The target is a bacterial archease domain-containing protein.

Target sequence: MGSFDILEHTADIGIRAEAATLEALFEQATRGLASIIGIWRPAAGEVVRIDVTADDLGGLLVDWLSETLYLHDTRLATFAGVAVDAVRDGRAVGELRMVPLECSETEGIQVKAITYHNLSVERVDDRWVATVYFDV

Starting antibody Fv, with residues numbered sequentially along each chain: VH: EVQLVQSGAEVKKPGSSVKVSCKASGGSFSDYIISWVRQAPGQGLEWMGGITIIFDFTNYAQKFQGRVTITADESTSTAYMELSSLRSEDTAVYYCARHAGQSILGRLGSWGQGTLVTVSS VL: NFMLTQPHSVSESPGKTVTISCTRSSGSFNKKFVYWYQQRPGSAPTTVIYRADKRPSGVPDRFSGSIDSSSNSASLTISGLKTEDEADYYCQSIQLSSIERVFGGGTKLTVL

Here is the predicted structure of the unmutated complex.
């Protein structure tokens, strides 16, 4: 007679971002993601548009970061810049500047997904604050 | 090759603050990620926090949250760590270290020479 | 946060092999976030292992690292011991939920 147990495992890594505007907040969260993966490279590159929609600000941030991650993974590219043009009315629009991945080694970590775990986007005094976790 | 040169030793009284500097040379300072690590006499290493300079993104160990402030001045290529409300147990050598691979998670590759801070009444 | 436990000291003769253990108190090691540092007296630490088993350029190949999942421990192994290897050795990992670096208590290696 054998047995098994379900083991709880957490491999999430999180960031907390702050900014004066939602646009700047989404930019900072994007930079946080890039710093975790270790893929930020200041260089000239291809501009790729992002245009996502969601029912609330948390979902909108998740969709923005998920699209960012998707573009990194599928184009095999690093980030050279981010510009968020507008975050309003359940929509976030902007662009990434992307450069082909040239480094054979990063000291960061592959991110599998952007999660809803402990997700928040809140106004605190005169700034926006976001908390978001990544499945690694 | 990146070099980190720290400010000189300091003697402080309990309840005061100390601000240690870490001047970088040999690279693009705005691309650096700098951690601060301390070591009490005869003790081990203890991570205090770090800064991603280009993004002004700071992250602090929970133990030091509220007492430590890490900043950077790109015009002088210098990072700073300020520890307030000093106690005798804050007597330690304070190191700055640069992360490898432009990642918050990178190994601590280049280290400053350390700065002794002595807190005594 | 988890804790990393190392033996306080280890010793071995020149030419022999020593292994320094680092045991994590809770949660599993992720090999991507296991680091080993060497610190000689009066000096800043230097990295000898990262990602559990990788050597930075300039570190001799007699330094190696591994993880044993069954004991939730990481190990630094130094073969062909030399007197210059006498130093303090620290393991380090990362509490991912808060992005905090956690060091072990350190191990003094004596080469007799």
């Amino acid at each position: 007679m054998g047995s098994f147990d379900i083991l709880e495992h957490t491999a999430d890594i999180g960031i907390r971002a702050e900014a004066a505007t939602l646009e700047a907040l989404f930019e900072q969260a994007t930079r946080g993601l890039a710093s975790i993966i270790g893929i930020w490279r200041p260089a000239a590159g291809e501009v790729v548009r992002i245009d996502v929609t969601a029912d609330d600000l948390g979902g909108l941030l998740v969709d923005w970061l998920s699209e960012t991650l998707y573009l990194h993974d599928t184009r095999l590219a690093t980030f050279a810049g981010v510009a968020v043009d507008a975050v309003r009315d359940g929509r976030a629009v902007g662009e990434l500047r992307m450069v082909p991945l040239e480094c054979s080694e990063t000291e960061g970590i592959q991110v599998k997904a952007i999660t809803y775990h402990n997700l928040s986007v809140e106004r605190v005094d005169d700034r926006w604050v976001a908390t978001v976790y990544f499945d690694v | 090759e990146v070099q980190l040169v720290q400010s000189g030793a300091e003697v402080k009284k309990p309840g005061s603050s100390v601000k240690v500097s870490c001047k970088a040379s040999g690279g693009s300072f705005s691309d650096y990620i700098i951690s601060w690590v301390r070591q009490a006499p005869g003790q081990g290493l203890e991570w205090m926090g770090g800064i991603t300079i280009i993004f002004d993104f700071t992250n602090y160990a929970q133990k030091f949250q509220g007492r430590v402030t890490i900043t950077a001045d790109e015009s002088t290529s210098t990072a700073y760590m300020e520890l307030s409300s000093l106690r005798s147990e804050d007597t330690a050598v304070y190191y700055c270290a640069r992360h490898a691979g432009q990642s918050i998670l990178g190994r601590l590759g280049s280290w400053g020479q350390g700065t002794l801070v002595t807190v005594s009444s | 946060n988890f804790m990393l436990t190392q033996p306080h000291s280890v010793s071995e003769s020149p030419g022999k092999t020593v292994t320094i253990s680092c045991t994590r108190s809770s949660g599993s090691f992720n090999k991507k976030f296991v680091y080993w540092y060497q610190q000689r007296p009066g000096s800043a630490p230097t990295t000898v292992i990262y990602r559990a088993d990788k050597r930075p350029s300039g570190v001799p190949d007699r330094f190696s690292g591994s993880i044993d999942s069954s004991s939730n421990s990481a190990s630094l192994t130094i073969s062909g011991l030399k007197t210059e290897d006498e130093a303090d050795y620290y393991c380090q990992s990362i509490q991912l939920s808060s992005i905090e670096r956690v060091f072990g208590g350190g191990t003094k290696l004596t080469v007799l």

All structures and changes in binding described here are computed, and none has been tested by experiment.

## Design 1: Two alanines

Heavy-chain G106A in CDR-H3 is paired with light-chain I99A in CDR-L3, and predicted affinity increases. Heavy-chain Ala106, like the glycine, only grazes target Glu107. Light-chain Ala99 keeps the isoleucine's contact with target Ile13 but gives up Gly14. Elsewhere, heavy-chain Phe55 reaches target Phe79, and heavy-chain Gln102 engages target Gly38 and Trp40. Alanine may stiffen CDR-H3 or relieve crowding at CDR-L3, but neither substitution can be credited alone. This design becomes the incumbent, the basis for further changes.

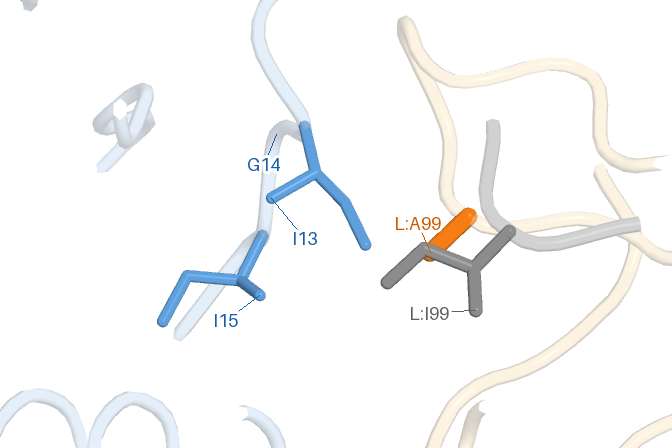
Light-chain I99A beside target Ile13, Gly14 and Ile15, with the old side chain gray, the new one orange and target residues blue. Each close-up shows one of several predicted models, with close polar atoms joined by dashes; only those that persist from model to model count as bonds in the text.

## Design 2: Serine to leucine

With heavy-chain S103L in CDR-H3, predicted affinity is far lower. The serine hydrogen-bonds to the backbone of target Ile36, whereas the leucine variant cannot be placed reliably. Leucine has no hydroxyl and needs more room, so it probably suits this close approach to the target backbone poorly. Serine stays.

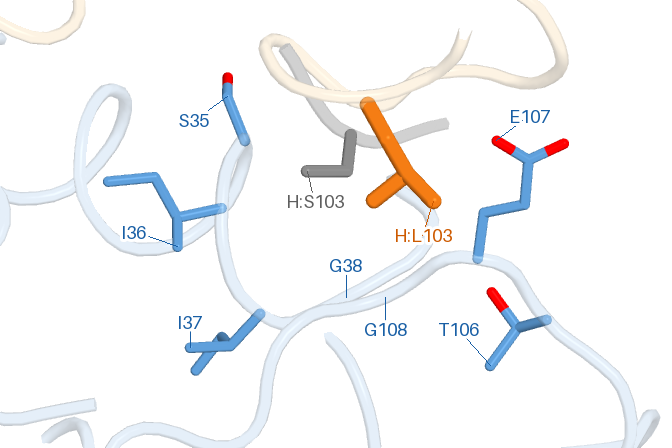
Heavy-chain S103L near target Ser35 to Gly38 and Thr106 to Gly108.

## Design 3: A longer acid

Heavy-chain D56E in CDR-H2 is predicted to be neutral. Both side chains make only marginal contact with target Gln28. Glutamate preserves the charge, and its extra methylene finds no new partner. The incumbent is unchanged.

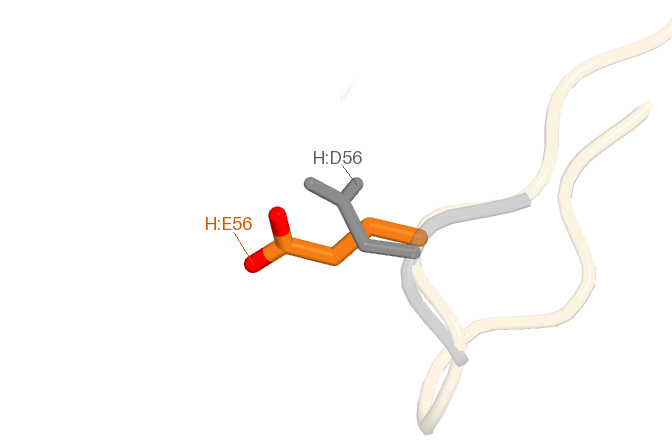
Heavy-chain D56E, with no target residue close enough to be drawn.

## Design 4: A ring in CDR-H1

Heavy-chain S30Y leaves predicted affinity about the same. The serine brushes target Trp40, while the tyrosine rests against target Pro42. Aromatic rings often pair well with proline, but an added contact need not bring a net gain. The substitution is not kept.

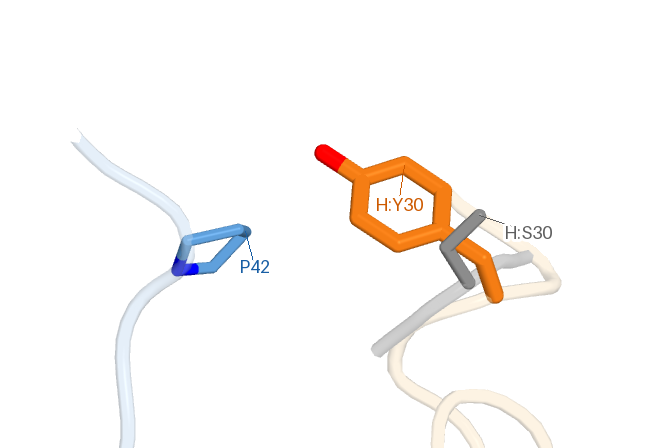
Heavy-chain S30Y beside target Pro42.

## Design 5: Two hydroxyl groups

Heavy-chain F55Y/R107S, spanning CDR-H2 and CDR-H3, ranks about level with the incumbent. Tyr55 retains the phenylalanine's packing against target Arg31 and Ala34, exchanging target Trp40 and Phe79 for Ile39. Ser107 loses the arginine's salt bridge and packing with target Glu107, but keeps the backbone hydrogen bond and adds one from its hydroxyl.

Heavy-chain Gln102 also moves its hydrogen bonding from target Trp40 to Ile39, and heavy-chain Phe57 leaves target Ile15. Each substitution may be tolerated, or their effects may cancel. Neither is carried forward.

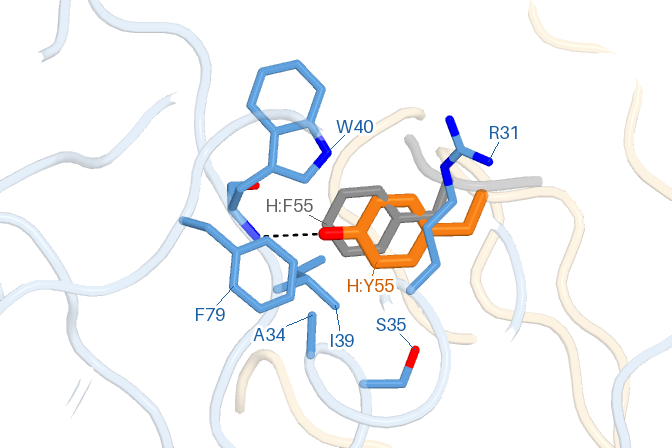
Heavy-chain F55Y among target Arg31, Ala34, Ile39, Trp40 and Phe79.

## Design 6: Hydroxyl to methyl

Heavy-chain T52V in CDR-H2 is predicted to be beneficial. The threonine packs against and hydrogen-bonds to target Ser35. Valine, nearly identical in shape but nonpolar, lies against target Trp40 instead. Hydrophobic contact here appears to be worth more than the hydrogen bond, perhaps because burying a hydroxyl means stripping it of water. The gain comes even though heavy-chain Phe57 loses contact with target Ile15. Val52 joins the incumbent.

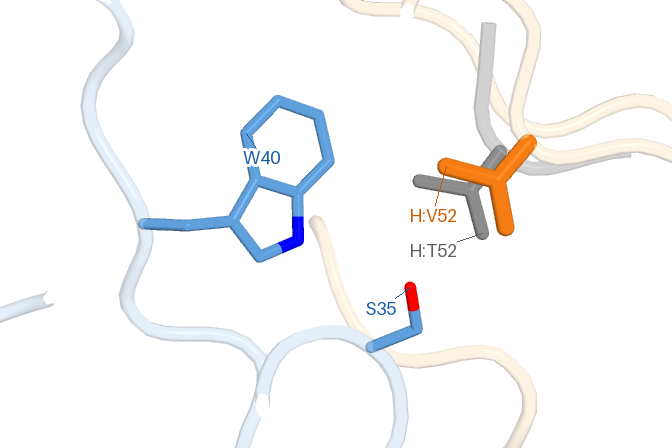
Heavy-chain T52V with target Ser35 and Trp40.

## Design 7: Glycine and arginine in CDR-H2

Predicted affinity decreases sharply with heavy-chain V52G/F55R. Glycine loses the valine's packing against target Trp40 and holds no stable contact. Arginine still touches Trp40 but lacks the phenylalanine's contacts with target Arg31 and Phe79, and heavy-chain Ile104 stops packing against target Ser35. Lost hydrophobic surface and a positive charge near target Arg31 are both plausible causes, and this design cannot separate them. The incumbent stands.

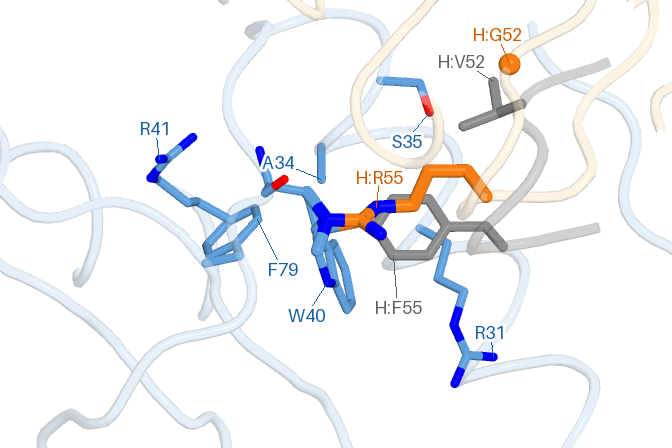
Heavy-chain V52G/F55R near target Arg31, Ser35, Trp40 and Phe79.

## Design 8: Asparagine and valine

Heavy-chain R107N with light-chain A99V ranks lower. The arginine packs against target Glu107 and forms a salt bridge with it, while the shorter, uncharged asparagine makes no persistent contact. Light-chain Val99 meets target Ile13 just as alanine does. Heavy-chain Ser103 also loses its hydrogen bond to the backbone of target Ser35. The contacts point toward R107N, although the valine may contribute. Both are set aside.

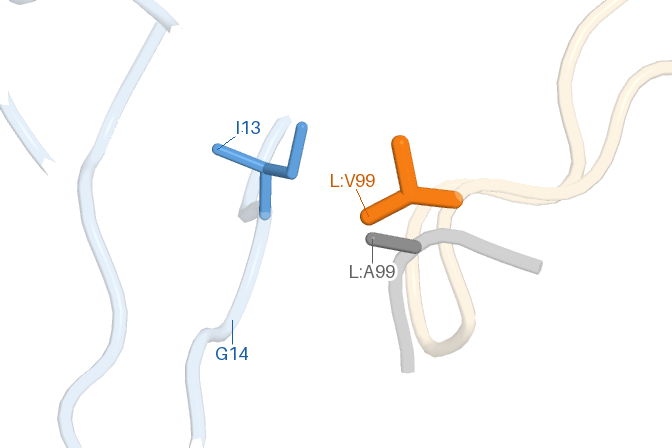
Light-chain A99V beside target Ile13 and Gly14.

## Design 9: Proline in CDR-H3

Heavy-chain L105P is predicted to be deleterious. Leucine spans target Ile13 and Ile109, whereas proline keeps Ile109 and trades Ile13 for Ile36. Nearby, heavy-chain Ser103 loses its hydrogen bonds to the backbone of target Ser35 and Ile36, suggesting that the constrained proline ring reshapes the loop. A new contact between light-chain Leu96 and target Asp12 does not compensate, and heavy-chain Leu105 is retained.

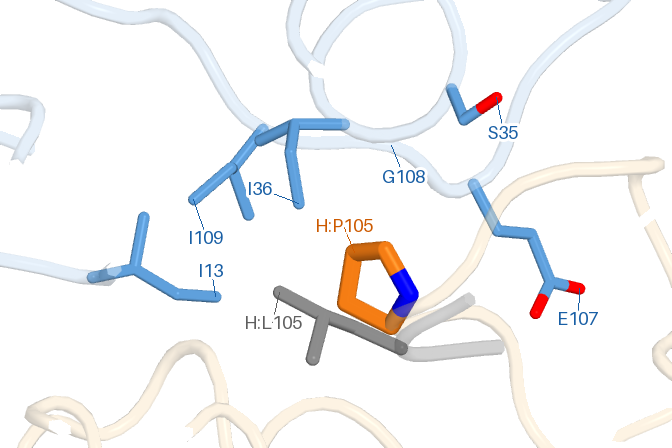
Heavy-chain L105P among target Ile13, Ser35, Ile36 and Ile109.

## Design 10: Lysine to isoleucine

Predicted affinity is higher with light-chain K32I in CDR-L1. The lysine only skims target Val136, and the isoleucine only skims target Ile109, so the contacts do not explain the gain. An uncharged side chain may simply be easier to accommodate beside these nonpolar residues. Ile32 enters the incumbent.

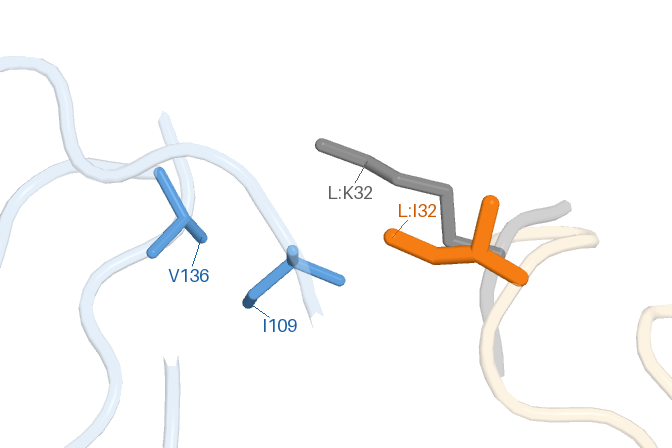
Light-chain K32I with target Ile109 and Val136.

## Design 11: Asparagine alone

When heavy-chain R107N is made by itself, predicted affinity decreases. The arginine's salt bridge, packing and backbone hydrogen bond with target Glu107 give way to a glancing contact. Heavy-chain Gln102 shifts from backbone pairing with target Ile39 and Thr106 toward Gly38 and Trp40, and heavy-chain Asp56 loses its backbone hydrogen bond to target Gln28.

Asparagine is thus unfavorable even without the valine of design 8. Since the serine in design 5 still bonds to target Glu107, holding that residue may matter more than charge itself. Arginine remains.

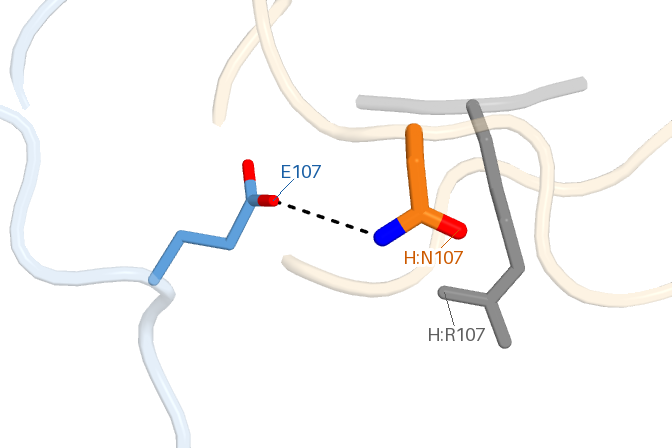
Heavy-chain R107N beside target Glu107.

## Design 12: Another threonine to valine

Heavy-chain T58V in CDR-H2 makes little difference to predicted affinity. Threonine lies just within reach of target Arg16, and valine has no consistent partner. The chemistry matches design 6, but here the new methyl group apparently has nothing to pack against. The incumbent keeps threonine.

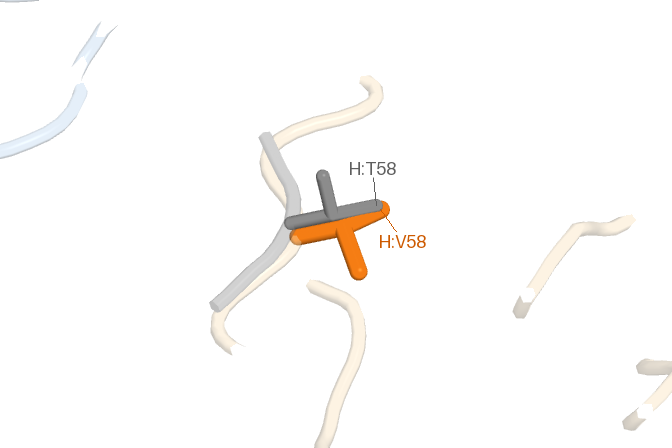
Heavy-chain T58V, with no target residue near enough to be shown.

## Design 13: Phenylalanine to tyrosine

Heavy-chain F57Y in CDR-H2 ranks lower than the incumbent. Phenylalanine sits against target Ile15 and Gly32, whereas tyrosine merely grazes target Arg16, and the binding pose shifts. Heavy-chain Ile33, Val52 and Ile54 gain contact with target Trp40, but heavy-chain Phe55 leaves target Ala34 and Ile39, and heavy-chain Asp56 loses its bond to target Gln28. A ring lying against a helical glycine probably has little room for an added hydroxyl. The substitution is dropped.

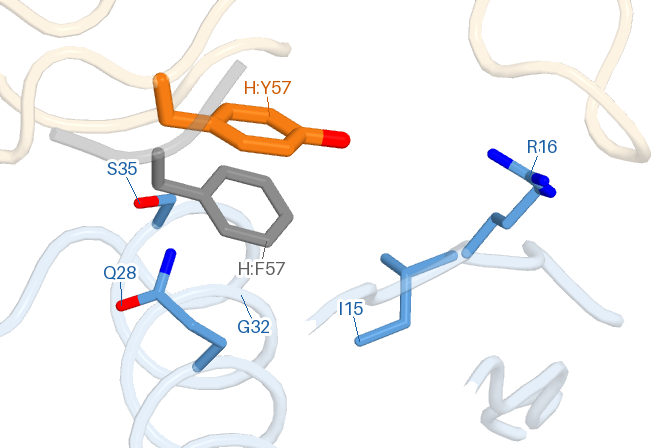
Heavy-chain F57Y among target Ile15, Arg16, Gln28 and Gly32.

## Design 14: Branching in CDR-L3

Light-chain L96I/A99V lowers predicted affinity. Ile96 preserves the leucine's packing with target Ala11 and Ile13 and its backbone pairing with Gly14, and adds contact with Asp12. Val99, like alanine, touches target Ile13. The losses lie elsewhere, in the backbone hydrogen bonds from light-chain Ser97 to target Tyr133 and from heavy-chain Asp56 to target Gln28. Both new side chains branch close to the backbone and may strain the loop, though neither is tested alone. The incumbent is retained.

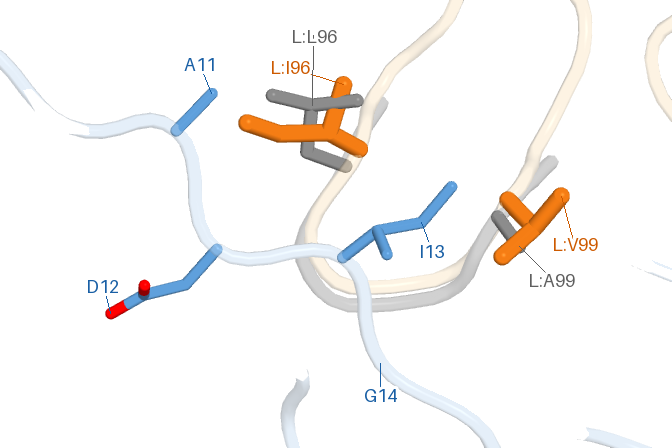
Light-chain L96I/A99V along target Ala11, Asp12, Ile13 and Gly14.

## Design 15: Glutamine to methionine

Heavy-chain Q102M in CDR-H3 is predicted to be neutral. Both residues pack against target Ile39 and Thr106 and form backbone-to-backbone hydrogen bonds with them. These bonds do not use the glutamine's side-chain amide, which probably explains why a residue of similar length serves equally well. Glutamine is kept.

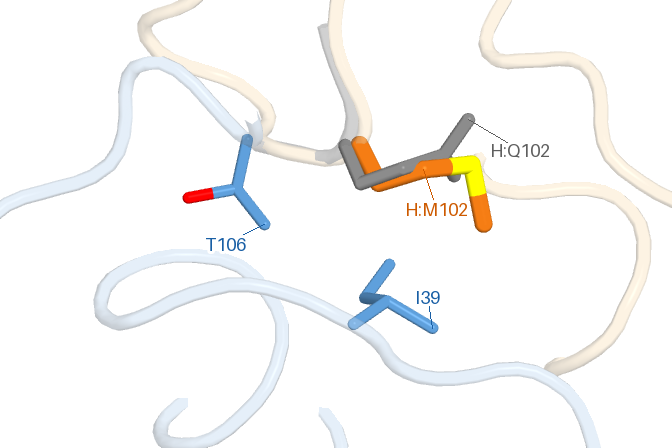
Heavy-chain Q102M with target Ile39 and Thr106.

## What the predictions favor

Design 10 is the best of the series. It carries heavy-chain T52V/G106A and light-chain K32I/I99A, and its predicted affinity is far higher than that of the starting antibody, although its interface is modeled with only moderate confidence.

Final sequence: VH: EVQLVQSGAEVKKPGSSVKVSCKASGGSFSDYIISWVRQAPGQGLEWMGGIVIIFDFTNYAQKFQGRVTITADESTSTAYMELSSLRSEDTAVYYCARHAGQSILARLGSWGQGTLVTVSS VL: NFMLTQPHSVSESPGKTVTISCTRSSGSFNKIFVYWYQQRPGSAPTTVIYRADKRPSGVPDRFSGSIDSSSNSASLTISGLKTEDEADYYCQSIQLSSAERVFGGGTKLTVL

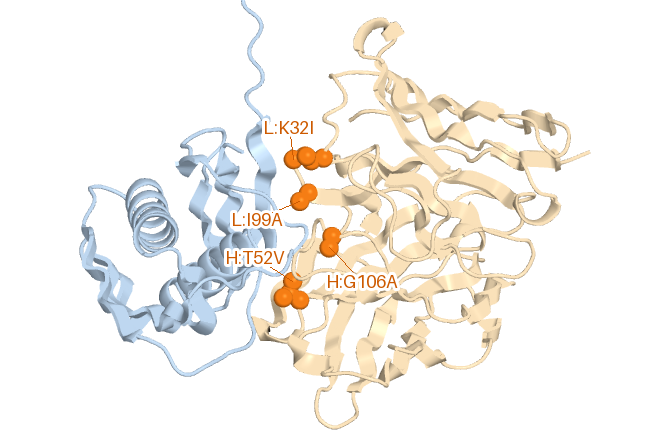
The final complex, with the target pale blue, the antibody pale orange and the side chains that differ from the start as orange spheres.

The predictions favor a CDR-H3 that fits closely against the target backbone. Heavy-chain position 102 pairs with target Ile39 and Thr106 and accepts glutamine or methionine. The small, polar heavy-chain Ser103 and its neighbor Ile104 hold target Ser35 and Ile36, and heavy-chain Leu105 bridges target Ile13 and Ile109. Heavy-chain position 107 does best when it engages target Glu107, through arginine or possibly serine.

In CDR-H2, the models prefer nonpolar side chains: heavy-chain Val52 near target Ile39 and Trp40, an aromatic ring at heavy-chain position 55 against target Arg31 and Ala34, and heavy-chain Phe57 against target Ile15 and Gly32. Light-chain Leu96 and the small Ala99 cover the target strand around Ile13. Light-chain Phe33 rests on target Ile109, with isoleucine preferred to lysine at neighboring light-chain position 32.

On the heavy chain, the predictions disfavor leucine at 103, proline at 105, asparagine at 107, tyrosine at 57, and glycine at 52 combined with arginine at 55. On the light chain, they disfavor isoleucine at 96 combined with valine at 99. The substitutions tried at heavy-chain positions 30, 56 and 58, where the original side chains scarcely reach the target, offer no predicted advantage.